# Fitting a nanobody to a universal stress protein

How can a binder cover a surface where oily and charged groups lie side by side? Burying nonpolar atoms is favorable, but a charge stripped of water needs a new partner. Our target, a universal stress protein from Pseudomonadota, poses this problem at a site that mixes leucine and tyrosine with arginine and glutamate.

Target sequence: MLGTRILVAYDGAELSAKALDIALQQLRENPQISVDVVFVEEVAPLRTGVEVVDEDIQCQRDAIFNQLRDKVAAVEMVKLHRLRGQNVSYVLLRFAEEHNCNLIVLGSRGLTGIREFLGSVSHAVVQHSLVPVLIIK

Starting nanobody: QVQLVETGGGLVQPGGSLRLSCAASGFTFLFYEMGWARQVPGKGLEWVSRIEFGAPPYYQDSVKGRFTISRDNAKSTVYLQMNSLKPEDTAVYYCAKGYIVDDIIKYLWGQGTQVTVSS

The predicted pose of the binder on its target:
């Protein structure tokens, strides 16, 4: 058993869905495990620091989050979190620290990730995490 | 236990400079946005500057070009260099650390340090 308070980073990509399925399997085998599923909306830096998001992006994010919510609606030990940040990896890292997560699970790359090795988020999480990280390929 | 300890405030003449320091402990400093807010007499609390690793610093318009925020991650310390100080910069300055509660970003504040700009 790798962890008892698991953070799953979810962005709607195939690998993040696989990461979630693996965490849900762990929970089914060990019902004392809790899972925090974190969907981070990346915000672009602006000169004034005010976020601007067009309707198409917002609709896409809403669709991803609604599908996620429906998928885990009946699972009591799963909590969903919809967060915002300019740097997705640091949103994940501080969430893990503040919520005492002892394992971070994420895909090796996201929706637009490079196919070669690790996406920028997974690379930064591996580099800076103070807890074990499980990378799903 | 999270602690934020501000130092470096004081009395200074217009046109002078001060450097505020905020020593932080009880959390992994690198992960968090840090910042400075101030309370000008007779007004509410307002942001002065914020800094997060990997993003450009934010400054309110009235201090741009005069104030510089920086951080030393090895020392878990955030700084505010205040140059060309004006009487309207007189305020209590608070160090801030961001954190998440119920998926909302909130801020923990230090006790504050007084900056007084007067002849």
């Amino acid at each position: 058993m790798l962890g008892t308070r698991i953070l799953v980073a979810y962005d709607g990509a195939e690998l993040s869905a696989k990461a979630l399925d693996i965490a849900l399997q762990q929970l089914r085998e060990n019902p004392q495990i809790s899972v925090d599923v974190v969907f981070v909306e990346e915000v672009a830096p602006l000169r004034t620091g005010v976020e601007v998001v067009d309707e198409d992006i917002q609709c896409q994010r809403d669709a991803i989050f609604n599908q996620l919510r429906d998928k885990v609606a009946a699972v009591e030990m799963v909590k969903l979190h919809r967060l915002r940040g300019q740097n997705v990896s640091y949103v994940l890292l501080r969430f893990a620290e503040e919520h005492n997560c002892n394992l971070i699970v994420l895909g090796s790359r996201g929706l637009t990730g490079i196919r070669e090795f690790l996406g920028s988020v997974s690379h930064a999480v591996v580099q800076h995490s103070l807890v074990p990280v499980l990378i799903i390929k | 236990q999270v602690q934020l300890v501000e130092t470096g405030g004081g009395l200074v003449q217009p046109g002078g400079s001060l450097r505020l320091s905020c020593a932080a402990s009880g959390f992994t400093f690198l992960f968090y946005e840090m910042g400075w807010a101030r309370q000008v007499p007779g007004k509410g609390l307002e942001w002065v500057s914020r800094i997060e690793f990997g993003a450009p610093p934010y400054y309110q318009d009235s201090v741009k070009g005069r104030f510089t925020i920086s951080r030393d991650n090895a020392k878990s310390t955030v700084y505010l260099q205040m140059n060309s100080l004006k009487p309207e910069d007189t305020a209590v300055y608070y160090c801030a650390k961001g954190y998440i509660v119920d998926d909302i970003i909130k801020y923990l504040w230090g006790q504050g340090t007084q900056v007084t700009v007067s002849s």

All structures and binding effects here are predicted rather than measured, and they may be mistaken. Numbering is sequential along each chain and follows no antibody scheme.

At the start, the binder's CDR1 loop lies against the target's helical residues Tyr90, Leu93, Arg94, Glu97, Glu98 and His128. CDR2 also meets Tyr90 and Arg94, while CDR3 reaches Glu98 and a strand carrying His81 and Leu83. Each candidate is made from, and compared with, the best design so far, called the parent sequence.

## 1. p.Ala55Val

Binder Ala55, in CDR2, only grazes the target's loop residue Gln86. Replacing it with valine is predicted to be helpful, and this candidate becomes the parent sequence. Valine packs against Gln86, so its two extra methyl groups probably fill a small gap.

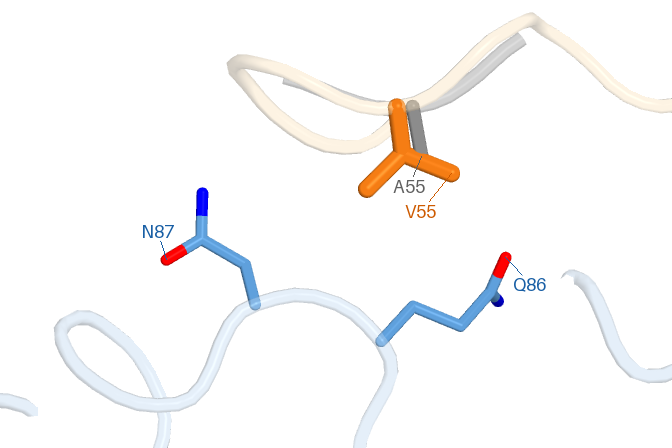
Close-up of p.Ala55Val, with the old side chain in gray, the new one in orange, and target Gln86 and Asn87 in blue. In every panel, a dashed line is a polar contact in that particular model; the text follows the consensus of the predictions, so the two can differ.

## 2. p.Phe53Glu

In CDR2, Phe53 rests against target Tyr90 and makes a backbone hydrogen bond to target Asn87. Glutamate here is predicted to be helpful and is carried forward.

Both contacts survive, so an aromatic ring seems unnecessary. The contacts do not explain the gain, although a negative charge may suit a surface that carries Arg94.

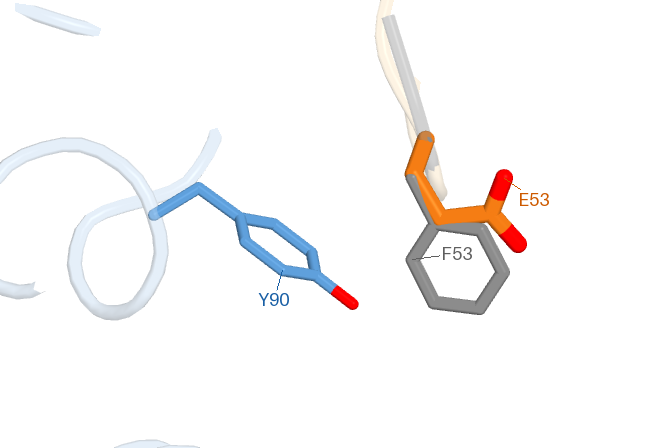
The p.Phe53Glu mutation beside target Tyr90.

## 3. p.Phe27Ala

Phe27, in CDR1, makes only marginal contact with target Glu97. Cutting it back to alanine is predicted to be very harmful, so the parent sequence stays.

Alanine also brushes Glu97, but neighboring binder Thr28 loses its packing against target Leu130. The ring probably supports the shape of CDR1 from within, a job that needs little target contact.

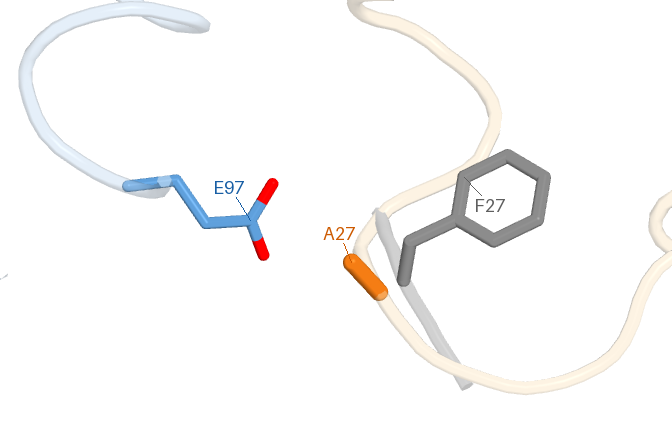
The p.Phe27Ala mutation near target Glu97.

## 4. p.Gly54Ser and p.Asp103Gln

Gly54, in CDR2, skims target Asn87. Asp103, in CDR3, hydrogen-bonds to target His81 and packs against it and Leu83. Together, the mutations are predicted to be very harmful, and neither is kept.

No reliable binding pose emerges, so new contacts cannot be described. Serine may restrict a turn that needs glycine, or the longer, neutral glutamine may fit the strand poorly. The two effects cannot be separated.

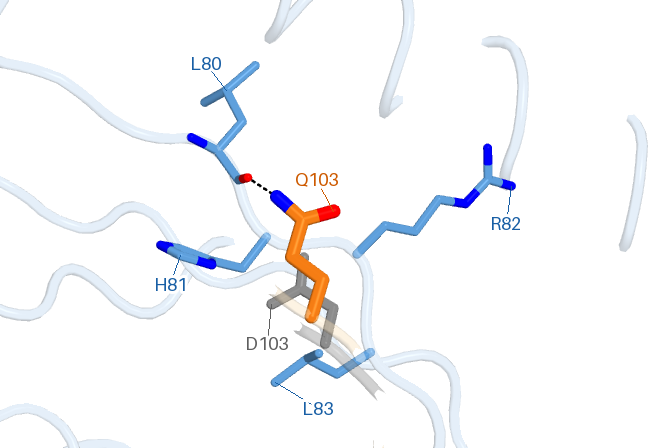
The p.Asp103Gln mutation with target Leu80, His81, Arg82 and Leu83.

## 5. p.Val55Leu and p.Tyr99His

Binder Val55 sits against target Gln86, while Tyr99, in CDR3, just reaches target Glu98. This pair is predicted to be harmful and is set aside.

Both new side chains keep those contacts, but binder Glu53 loses its backbone hydrogen bond to target Asn87. The bulkier leucine may displace CDR2, though this candidate alone cannot assign the blame.

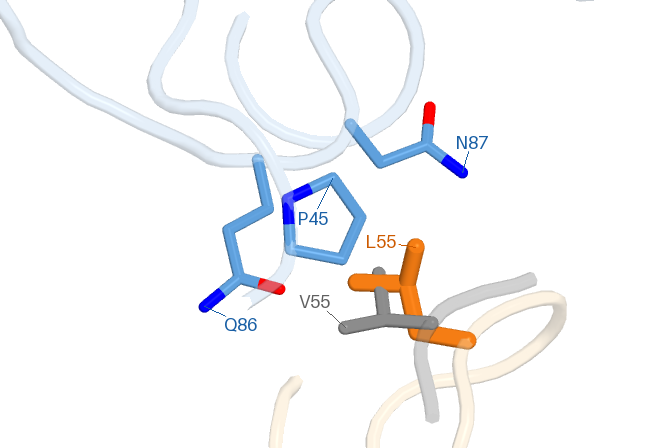
The p.Val55Leu mutation with target Pro45, Gln86 and Asn87.

## 6. p.Ile100Asn

Ile100, in CDR3, makes a nonpolar contact with target Leu83. Asparagine is predicted to be harmless but essentially neutral, so the parent sequence retains isoleucine.

Asn100 hydrogen-bonds to target Arg94 and the backbone of target Arg84. However, its Leu83 packing is gone, binder Asp103 loses hold of target His81, and binder Tyr32 stops packing against target Glu97. Gains and losses appear to cancel.

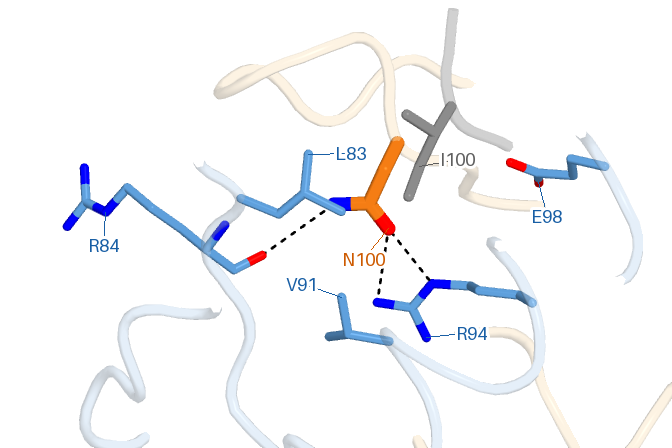
The p.Ile100Asn mutation among target Leu83, Arg84, Val91, Arg94 and Glu98.

## 7. p.Leu30Tyr and p.Glu53Lys

Leu30, in CDR1, lies against target Tyr90 and His128, and binder Glu53 contacts target Asn87 and Tyr90. The double mutation is predicted to be very harmful and is dropped.

The new residues keep the same partners, and binder Phe31 even gains packing against target Leu130, so the contacts leave the result unexplained. Reversing the charge near an arginine-bearing surface is one possible cause, and crowding by tyrosine is another.

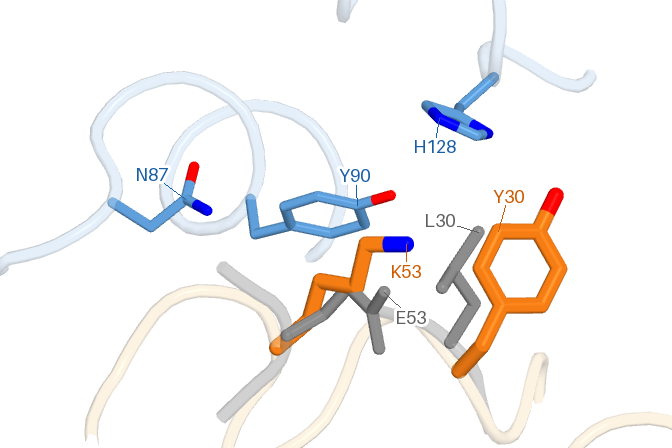
The p.Leu30Tyr and p.Glu53Lys mutations with target Asn87, Tyr90 and His128.

## 8. p.Glu33Ala

Glu33, in CDR1, lies at the edge of contact with target Arg94. Alanine is predicted to be harmful, and glutamate stays.

The contacts hardly change. Because opposite charges attract without touching, the loss may be electrostatic.

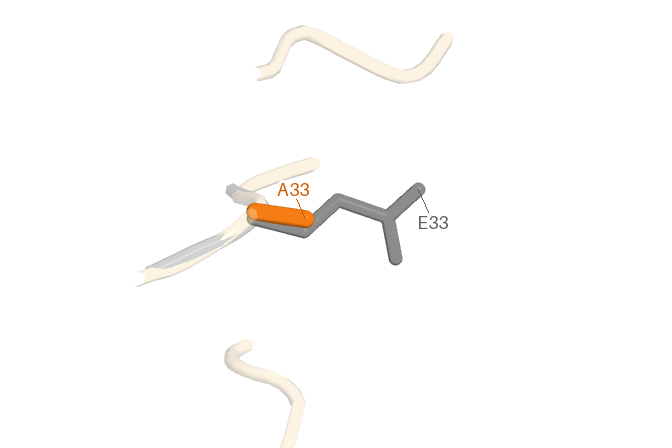
The p.Glu33Ala mutation, with no target residue close enough to be drawn.

## 9. p.Ile100Lys

Lysine now replaces binder Ile100, which leans on target Leu83. The mutation is predicted to be very harmful, leaving the parent sequence unchanged.

Lys100 merely grazes target Arg84 and Gly85. Binder Phe31 loses packing against target Arg94, and binder Asp103 parts from target His81. Unlike asparagine, lysine offers no compensating hydrogen bonds, and the nearby arginines probably repel it.

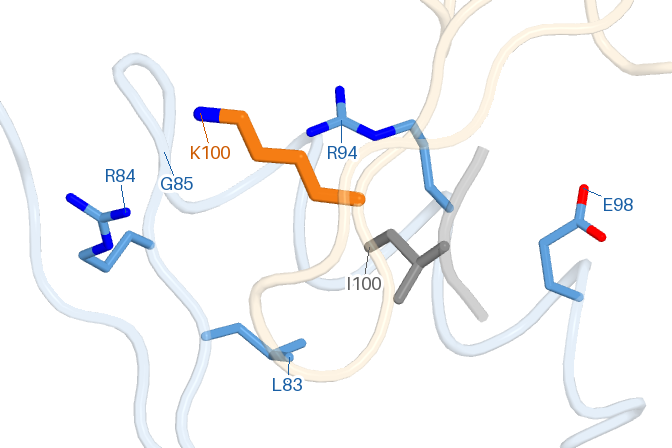
The p.Ile100Lys mutation among target Leu83, Arg84, Gly85, Arg94 and Glu98.

## 10. p.Val55Leu

Here binder Val55, packed against target Gln86, changes on its own. Leucine is predicted to be harmful, so valine remains.

Leucine still meets Gln86, but the backbone hydrogen bond from binder Glu53 to target Asn87 disappears again, this time without p.Tyr99His. The position seems to select by size, with alanine too small and leucine too long.

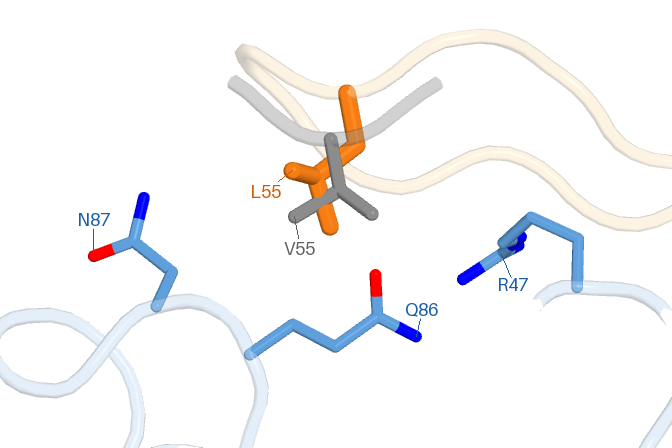
The p.Val55Leu mutation with target Arg47, Gln86 and Asn87.

## 11. p.Tyr107Trp

Tyr107, in CDR3, has no persistent contact with the target. Tryptophan is predicted to be helpful and joins the parent sequence.

It makes no lasting target contact either, and binder Tyr32 loses a hydrogen bond to target Glu98. The contacts cannot account for the gain; perhaps the larger ring steadies CDR3.

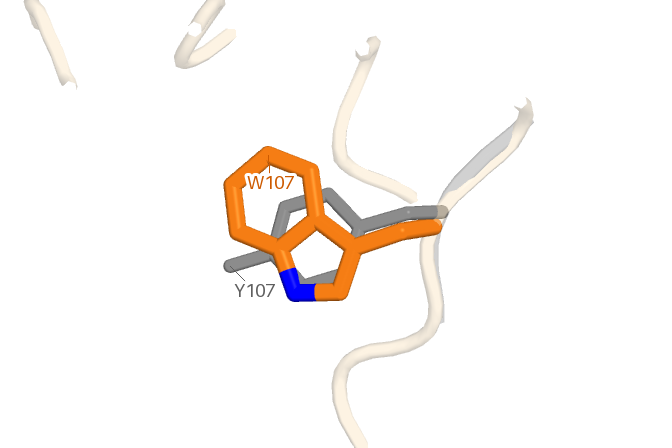
The p.Tyr107Trp mutation, with no target residue near enough to show.

## 12. p.Tyr32Phe

Tyr32, in CDR1, packs against target Arg94, Glu97 and Glu98 and hydrogen-bonds to Glu97. Removing its hydroxyl is predicted to be harmful, and tyrosine is retained.

Phenylalanine preserves the packing but loses the hydrogen bond. Although binder Lys97 gains a salt bridge to target Glu98, this apparently does not repay the cost of depriving the Glu97 carboxylate of a partner.

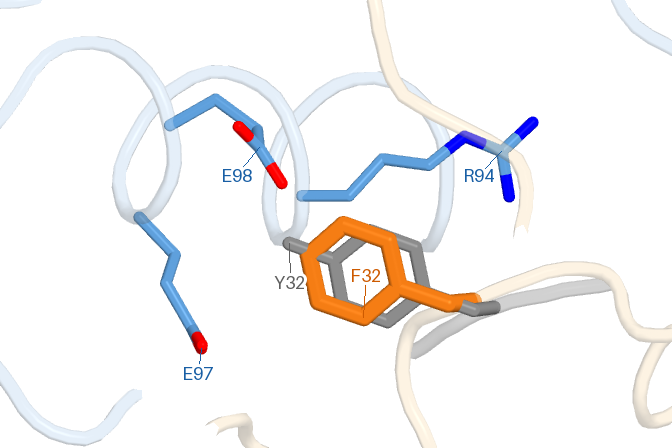
The p.Tyr32Phe mutation with target Arg94, Glu97 and Glu98.

## 13. p.Phe31Tyr and p.Ile104Glu

Phe31, in CDR1, nestles among target Tyr90, Leu93, Arg94, His128 and Leu130, with a backbone hydrogen bond to Arg94. Ile104, in CDR3, has no stable target contact. The combination is predicted to be helpful, and both mutations are carried forward.

Tyr31 trades Leu130 packing for target Glu97 and hydrogen-bonds to the backbones of His128 and Leu130. Glu104 finds no steady partner. Binder Tyr32 and Lys97 gain polar bonds to target Glu98, and binder Ile100 gains packing against Arg94, while binder Pro56 leaves target Pro45. Either the new hydroxyl or the added charge could be responsible.

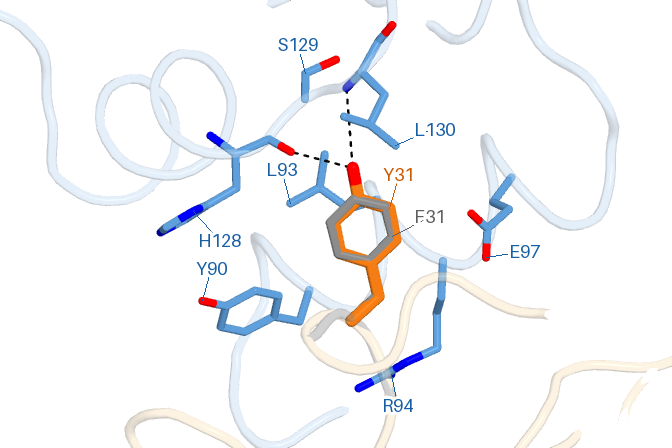
The p.Phe31Tyr mutation among target Tyr90, Leu93, Arg94, Glu97, His128, Ser129 and Leu130.

## 14. p.Glu33Tyr

Binder Glu33 now lightly touches target Gln86 and Arg94. Tyrosine in its place is predicted to be very harmful and is not adopted.

The ring packs against Arg94, but binder Ile100 loses its packing against both that residue and target Leu83. Alanine and tyrosine each remove the charge, and tyrosine's bulk may also push CDR3 aside.

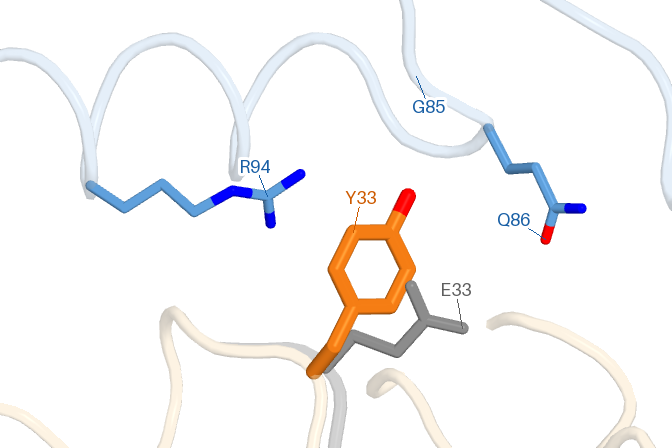
The p.Glu33Tyr mutation with target Gly85, Gln86 and Arg94.

## 15. p.Tyr31Phe

This reversion removes the hydroxyl of binder Tyr31, which bonds to the target backbone at His128 and Leu130. It is predicted to be harmless, with no appreciable change, and the parent sequence keeps tyrosine.

Those two bonds vanish, as does the one between binder Tyr32 and target Glu98, but the ring remains extensively packed. Packing therefore seems to matter more than the hydroxyl. The gain in candidate 13 may owe more to Glu104, perhaps through long-range electrostatics.

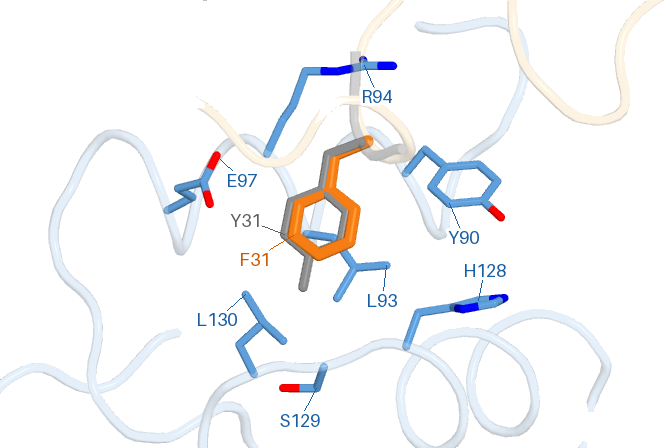
The p.Tyr31Phe mutation among target Tyr90, Leu93, Arg94, Glu97, His128, Ser129 and Leu130.

## What this target asks of a binder

Candidate 13 is the best overall, with a confidently modelled interface and a far better predicted outcome than the start. It carries p.Phe31Tyr, p.Phe53Glu, p.Ala55Val, p.Ile104Glu and p.Tyr107Trp.

Final sequence: QVQLVETGGGLVQPGGSLRLSCAASGFTFLYYEMGWARQVPGKGLEWVSRIEEGVPPYYQDSVKGRFTISRDNAKSTVYLQMNSLKPEDTAVYYCAKGYIVDDEIKWLWGQGTQVTVSS

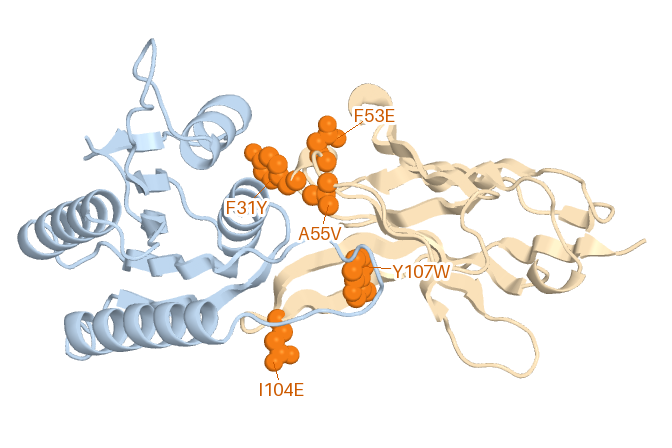
The final complex, with the target in pale blue, the binder in pale orange, and side chains that differ from the start as orange spheres.

The predictions favor an interface centered on CDR1, with phenylalanine or tyrosine at binder position 31 and tyrosine at 32 to hydrogen-bond to target Glu97. Binder Thr28 also bonds to Glu97, and Leu30 covers target Tyr90 and His128. Around this core, binder Glu52, Lys97 and Asp103 pair with target Arg94, Glu98 and His81, respectively, although none is varied alone.

Elsewhere on the binder, the predictions favor glutamate at 33, 53 and probably 104, valine at 55, and isoleucine or asparagine at 100. They also prefer Phe27 and Trp107, which may support the loops. They argue against lysine at 100 and possibly 53, leucine at 55, alanine or tyrosine at 33, and removing the ring of Phe27 or the hydroxyl of Tyr32.